# Shaping a minibinder against a MutT/NUDIX family protein

The target is a MutT/NUDIX family protein, or possibly one domain of it.

Target sequence: MTVPRVGCGAAILREGKLLLVQRRRNPEAHHWGLPGGKVDPFETVPAAVAREIQEEIGLSITPQTLLCVVDQIDQAQGQHWVAPVYLVEEWRGEPTVQEPEALAAVGWFALDALPAPLTEATQQALRALAERRACLQNQRQKG

The site combines a largely hydrophobic patch of strands with a neighboring loop and the start of a helix. The binder has 71 residues and meets it with two helices and their connecting loop.

Starting binder: HRVPTPEELEEDRRFLEEAWEDYAEDLVAILQEVQANGNSAASRERAAQAIQDLDAAQLARVRDYFRRKYR

This is the structural model for those sequences.
């Protein structure tokens, strides 16, 4: 097994809606997923997330909260990515596709009306998000 | 002090490549620890701190190398 490459991604939320992009490229072409990319040399992980989001969809973010770590494995192409995913609830700008060769679309989707199909990494992040939201609700109800 | 020789520039490139390889290996290990612990809240908090520490150390390592070599 080779050492995984390091990706990064952001779960950007607006009033219960999640920002997703539709992929053009393999693996998982035509799937909807979280925006993100790879960590570049000599770049901090939060800076890499912010850079990728700006480059792909034109939003300015300041990632602070680590939501989860996901795997993206493509045995057919011999690639394994490990990616921190940051939860982001504050941003500036309006999302638009900045890299049309890589992304077909971007949109805000209600958590109960997500598009299909979703990337596997995004499904992992959604489970983490649901756990976080349930935990926060239980904490408030018990207070 | 002076203009670096071609050999000194090659040393710089090798240093940067090694520093990046060390960093990437450590970063992967931090991230895989989170998954090994089921993405638990505790493992994520340890990882977030470890990532901050790793990023700071990497930037300092590179900065210190160039300060000593060219000063």
């Amino acid at each position: 097994m080779t050492v995984p490459r390091v990706g990064c991604g952001a779960a950007i939320l607006r009033e219960g809606k999640l920002l997703l992009v539709q992929r053009r490229r393999n693996p998982e072409a035509h799937h909807w997923g979280l925006p993100g990319g790879k960590v570049d040399p000599f770049e901090t992980v939060p800076a890499a997330v912010a850079r990728e989001i700006q480059e792909e969809i034109g939003l300015s973010i300041t990632p602070q909260t680590l939501l989860c770590v996901v795997d993206q494995i493509d045995q057919a192409q011999g690639q394994h990515w490990v990616a921190p995913v940051y939860l982001v609830e504050e941003w500036r700008g309006e999302p638009t596709v900045q890299e049309p060769e890589a992304l077909a679309a971007v949109g805000w989707f209600a958590l109960d009306a997500l598009p299909a199909p979703l990337t596997e990494a995004t499904q992992q992040a959604l489970r983490a998000l649901a756990e976080r939201r349930a935990c926060l609700q239980n904490q408030r109800q018990k207070g | 002090h002076r203009v670096p020789t071609p050999e000194e520039l090659e040393e710089d490139r090798r240093f940067l490549e090694e520093a990046w390889e060390d960093y990437a290996e450590d970063l992967v290990a931090i991230l895989q620890e989170v998954q090994a612990n089921g993405n638990s809240a505790a493992s994520r908090e340890r990882a977030a701190q470890a990532i901050q520490d790793l990023d700071a150390a990497q930037l300092a390592r590179v900065r210190d190398y160039f300060r000593r070599k060219y000063r």

Initially, binder helix 1 lies across the target's V6, V69, V82 and P84 and reaches the target loop around F42. Binder helix 2 runs from target L66 and L67 past target V45 and T44. All structures and outcomes here are computed rather than measured, so read every effect on binding as a prediction.

## 1. N39Y, R44K and L59R

If this variant were built, would it be expected to outbind the starting design?

Probably not; it falls far short, with no reliable placement on the target. Binder N39 and R44 originally hydrogen-bond to the backbone of target V69 and L67, respectively, while binder L59 grazes target T44. Disturbing those bonds may matter, but no substitution is isolated.

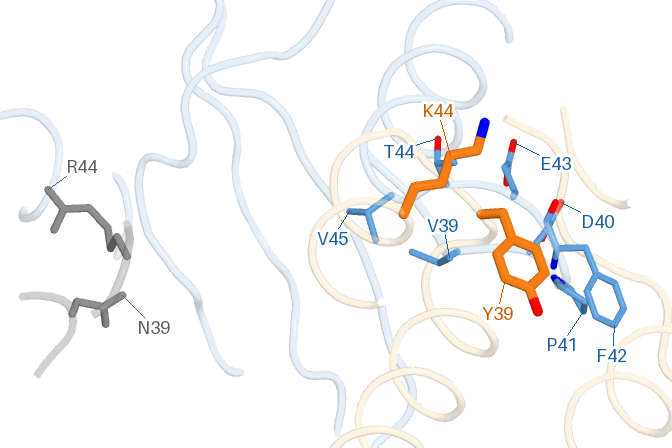
R44K and N39Y are laid onto the earlier design's pose, with old side chains gray, new ones orange and target residues V39 through V45 blue. Dashes in these pictures mark polar contacts in a single prediction; some don't hold up in repeat predictions, and the text doesn't count them.

## 2. V3H, D55S and V62I

A quick check on these substitutions: predicted gain, loss or wash?

A large loss, and the binding arrangement becomes uncertain. Beforehand, binder D55 bonds to the backbone of target V45, binder V62 rests on target F42, and binder V3 has no lasting contact. Any of the changes could be responsible.

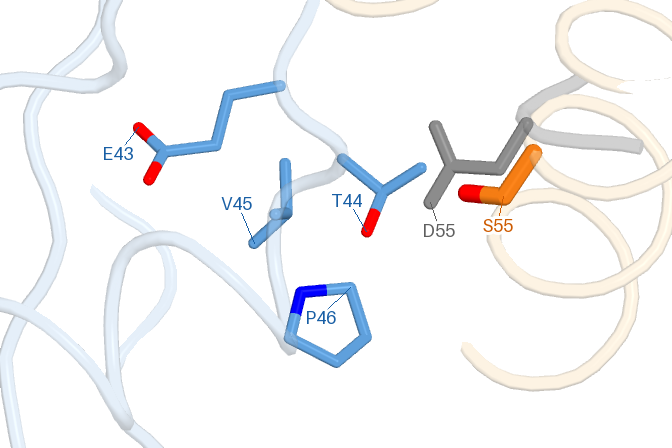
D55S is shown with target E43, T44, V45 and P46.

## 3. Q58L

Is Q58L predicted to improve on the starting design?

No, it is a step backward. The glutamine in binder helix 2 lies against target F42, whereas the leucine variant finds no dependable pose. Hydrophobicity alone appears insufficient beside this aromatic ring.

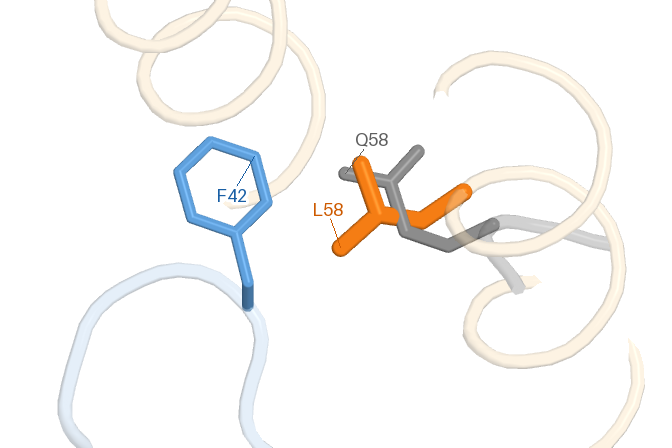
Q58L is shown with target F42.

## 4. R44N

Would an R44N variant be expected to beat the starting design?

Probably not; they come out about even. Asparagine keeps the hydrogen bond from binder helix 2 to the backbone of target L67 but gives up arginine's packing against target L66 and L67. The bond may suffice here. The starting design stays.

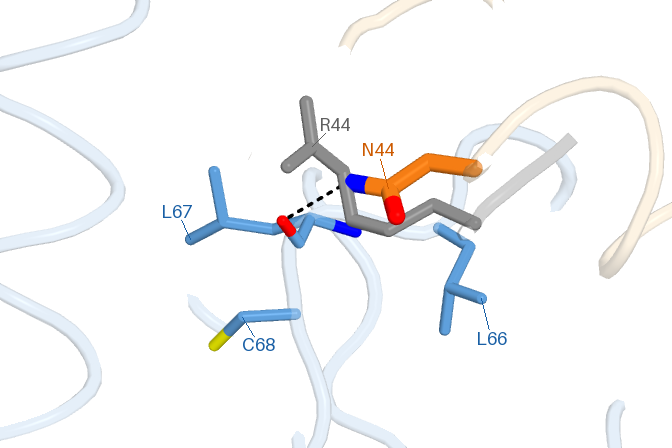
R44N is shown with target L66, L67 and C68.

## 5. D55S

For D55S alone, is the prediction a gain, a loss or a wash?

A gain, and this becomes the best design so far. Serine in binder helix 2 still touches target T44 but loses aspartate's bond to the backbone of target V45. Binder Y23 and Q35 gain hydrogen bonds to the backbone of target E43 and V69, respectively. Meanwhile, binder R44 loses its bond to target L67 and sits near the similarly charged target R132.

A small, neutral side chain may settle more easily beside a target loop carrying the acidic D40 and E43.

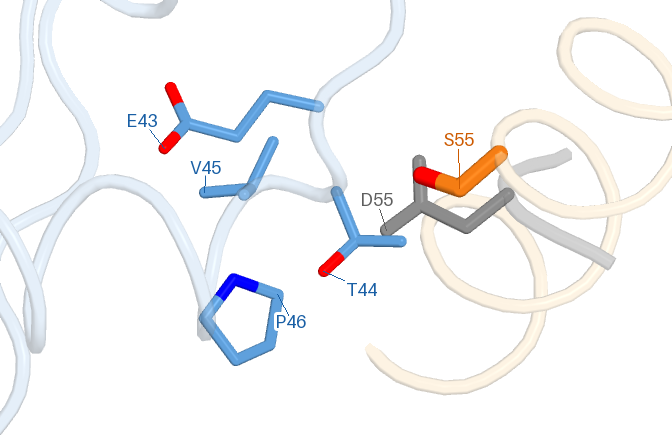
D55S is shown with target E43 through P46.

## 6. V28I

If V28I were added, would predicted binding surpass the best design so far?

Probably not; it falls well behind. In binder helix 1, isoleucine keeps valine's contact with target P4 and also reaches target V6, but binder Q35 loses its bond to target V69. The extra bulk may nudge the helix out of position.

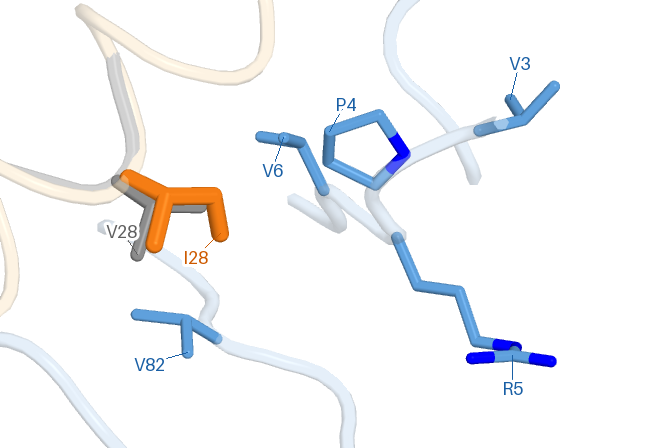
V28I is shown with target residues including P4, V6 and V82.

## 7. V3H

Does V3H alone come out as a gain, a loss or a wash?

A large predicted loss. Neither residue at this binder loop position touches the target steadily, yet the bonds from binder Y23 and Q35 to the target backbone disappear. Local contacts do not explain why.

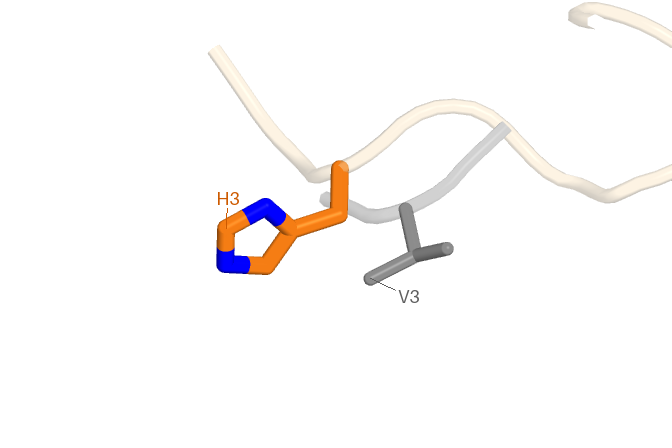
V3H is shown with no target residue close enough to draw.

## 8. Q35L, N39Q and S40G

Is this combination predicted to improve on the best design so far?

No, it is a setback. Binder L35 touches target V69 and D71 but cannot make glutamine's hydrogen bonds to them. In the binder loop, Q39 bonds to the backbone of target V69, whereas N39 in the D55S design bonds to target L67. Binder position 40 stays out of steady contact. Lost bonds or a floppier, glycine-containing loop could contribute.

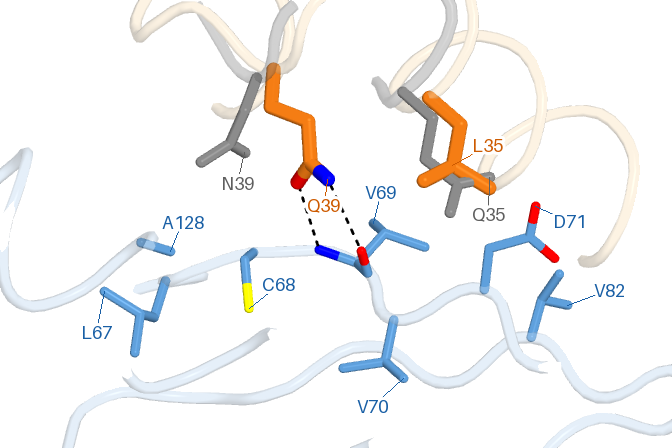
Q35L and N39Q are shown with target residues including L67, C68, V69 and D71.

## 9. R44N with S55 present

Would R44N now be expected to beat the best design so far?

Probably not; it trails by a wide margin. Asparagine bonds to the backbone of target L66 and L67, but arginine's packing against the latter goes. Binder Y23, Q35 and N39 also lose their bonds to the target backbone. A substitution that is neutral in one design can evidently be costly in a close relative.

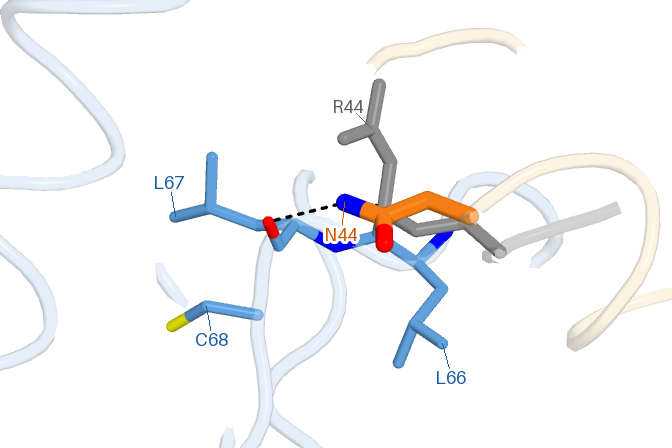
R44N is shown with target L66 through C68.

## 10. Q58L with S55 present

What is predicted for Q58L in this setting: gain, loss or wash?

A large loss. Binder Q58 now only brushes target F42, yet leucine again leaves the binder without a trustworthy placement. So light a contact hardly explains the size of the effect.

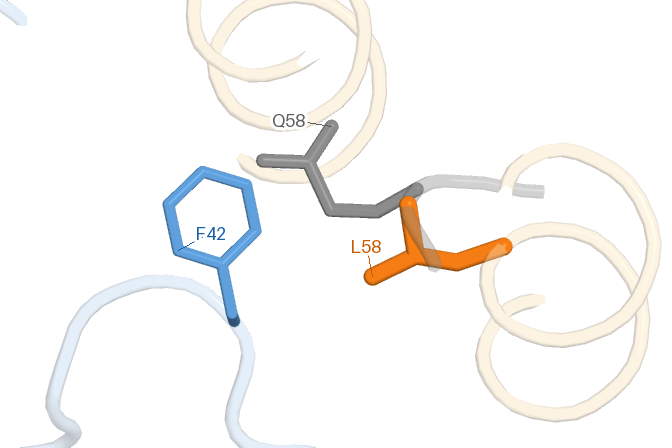
Q58L is shown beside target F42.

## 11. L59I

Is L59I predicted to be an improvement?

No, it is a long step backward. Binder L59 skims target F42, and the isoleucine variant cannot be placed reliably. Branching nearer the backbone may suit binder helix 2 poorly, though the contacts do not establish this.

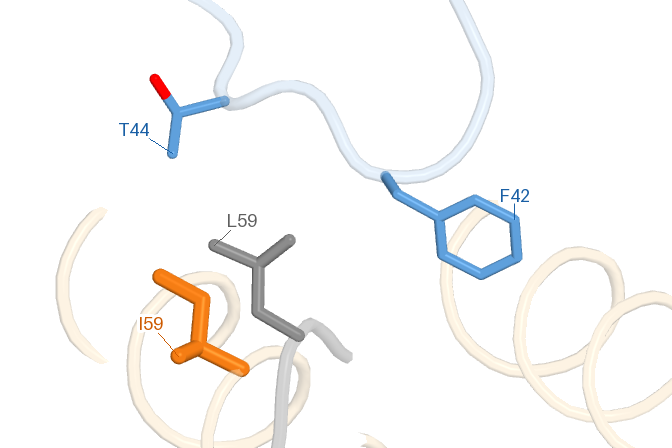
L59I is shown with target F42 and T44.

## 12. W20Q

If built, would W20Q be expected to outbind the best design so far?

Probably not; it falls short. Tryptophan in binder helix 1 spans target V39, D40 and P41. Glutamine retains only the proline contact and adds a hydrogen bond to the backbone of target F42, which apparently cannot replace the broad ring's coverage.

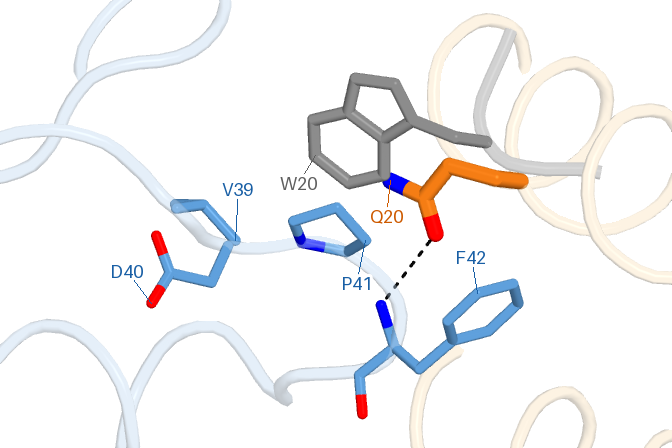
W20Q is shown with target V39, D40, P41 and F42.

## 13. Q35F

A quick check on Q35F: gain, loss or wash?

A large predicted loss, with no convincing bound arrangement. Glutamine in binder helix 1 hydrogen-bonds to target D71 and the backbone of target V69. Phenylalanine can do neither, and its rigid ring may be too bulky here.

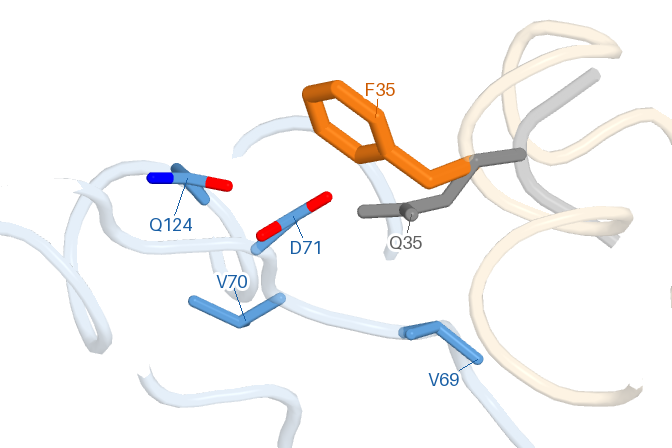
Q35F is shown with target V69, V70, D71 and Q124.

## 14. E25G, L31E and Q58R

Are these substitutions together predicted to improve binding?

No, they set it far back, and the binder shifts. Binder L31 sits against target V69, V82 and P84; glutamate instead touches target C68 and V69, bonding to the latter's backbone. Binder G25 loses glutamate's contact with target V3, while binder R58 bonds to the backbone of target P41 and E43.

Binder helix 1 gains contacts at target P4 and V6 but loses others at target P41, F42 and E43. Putting charge on the hydrophobic patch is a plausible cause, though it is not tested alone.

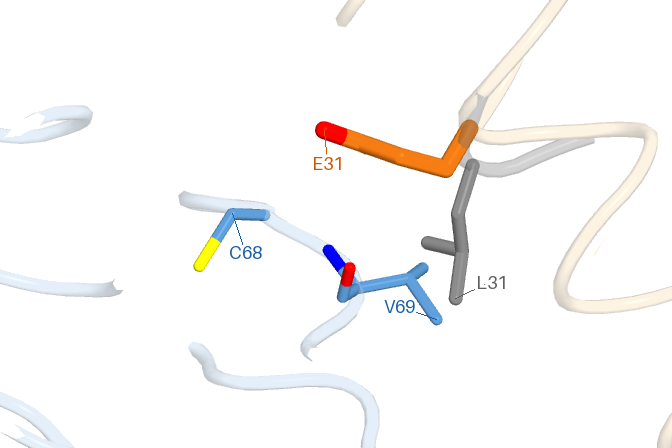
L31E is shown with target C68 and V69, with the old binder laid onto the new pose.

## 15. I51E

Would an I51E variant be expected to beat the best design so far?

Probably not; it fares far worse, and its placement is uncertain. Isoleucine in binder helix 2 covers target V45, a nonpolar partner that presumably offers nothing to offset burying glutamate's charge.

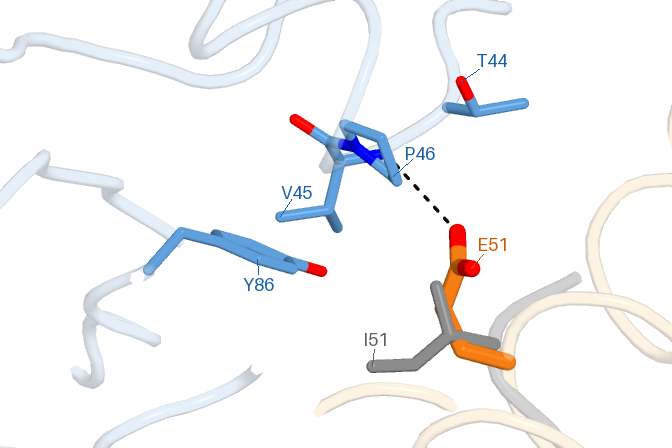
I51E is shown with target T44, V45, P46 and Y86.

## 16. S43T

Is S43T a predicted gain, loss or wash?

A large loss, leaving no dependable pose. Binder S43 has no persistent target contact, so the interface gives no explanation. Threonine might disturb the beginning of binder helix 2.

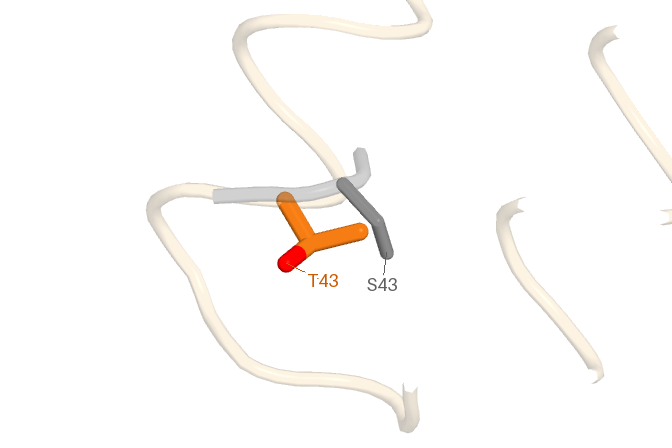
S43T is shown with no target residue near enough to draw.

## 17. Q35L, Q52L and Q58Y

Is this combination predicted to improve on the best design so far?

Yes, greatly, and it is carried forward. Binder Y58 lies against target F42 and T44, where glutamine only grazes the former. Binder L35 trades hydrogen bonds for packing against target V69 and D71, and binder L52 makes a faint new contact with target P46.

Binder E17, W20 and Y23 gain contacts with target F42, E43 and T44, respectively. The bonds from binder Y23 to target E43 and from binder N39 to target L67 go, as does binder R44's closeness to target R132. Fuller packing around the target loop may explain the gain, but no single substitution can claim it.

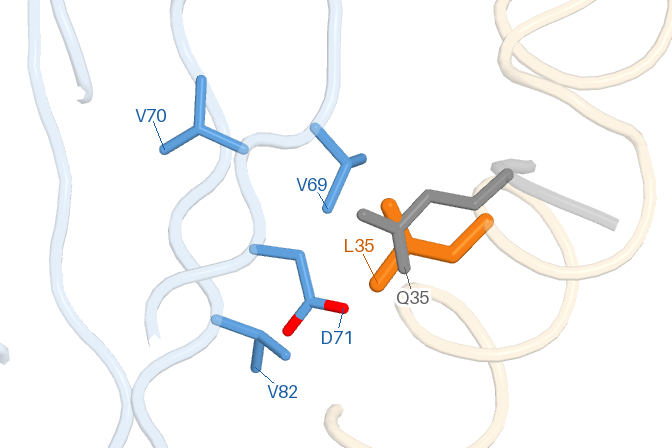
Q35L is shown with target V69, V70, D71 and V82.

## 18. Y58R

Would Y58R be expected to outbind the new best design so far?

Probably not; it falls far short. Arginine holds no steady contact where tyrosine meets target F42 and T44, and the new contacts of binder E17, W20 and Y23 vanish too. This suggests that tyrosine helps seat both helices around the target loop.

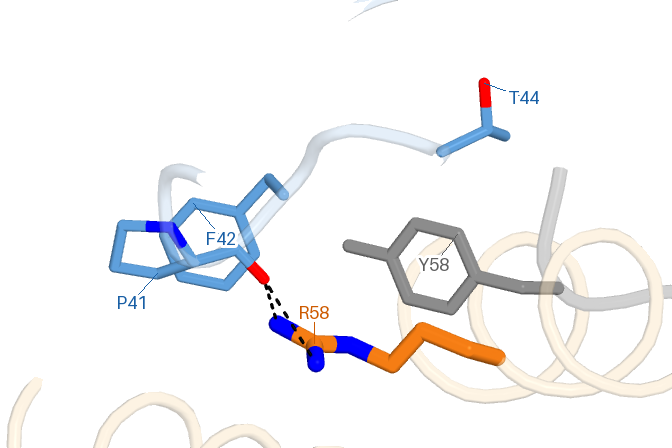
Y58R is shown with target P41, F42 and T44.

## 19. E17R, V28I and V34A

Taken together, are these a predicted gain, loss or wash?

A loss. In binder helix 1, R17 and A34 only brush target F42 and V69, respectively, where their predecessors pack. Binder I28 again reaches target V6 as well as P4. Thinner packing or the bulkier isoleucine could be responsible.

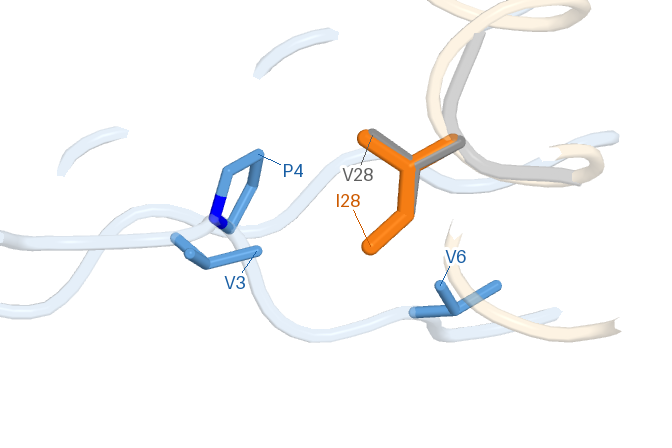
V28I is shown with target V3, P4 and V6.

## What this target wants from a binder

The best design overall is variant 17, carrying Q35L, Q52L, D55S and Q58Y. It is predicted to bind far better than the start, with a confidently modeled interface.

Final binder: HRVPTPEELEEDRRFLEEAWEDYAEDLVAILQEVLANGNSAASRERAAQAILDLSAAYLARVRDYFRRKYR

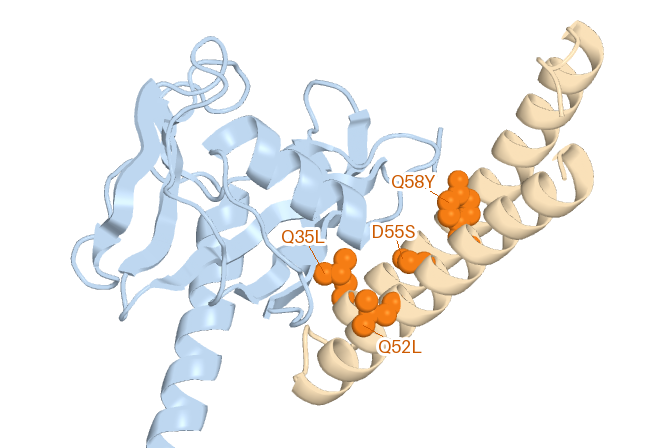
The final complex shows the target in pale blue and the binder in pale orange, with side chains that differ from the start as orange spheres.

Around the target loop from V39 to T44, the predictions favor broad aromatic side chains at binder W20 and Y58, supported by binder L16, E17, Y23 and L59. Small, neutral serine is preferred to aspartate at binder position 55.

On the target's hydrophobic surface, they favor aliphatic residues: binder L27, V28, L31 and V34 across target P4, V6, V69, V82 and P84, and binder I51 on target V45. Binder position 35 accepts glutamine or, in the final combination, leucine. Polar binder N39 and R44 supply hydrogen bonds to the backbone of target V69 and L67.

In the binder, the predictions argue against charge at position 51 and probably 31, glutamine at 20, phenylalanine at 35, leucine or arginine at 58, and asparagine at 44 once S55 is present. They also disfavor the seemingly mild V28I and L59I, along with V3H and S43T away from the contact surface.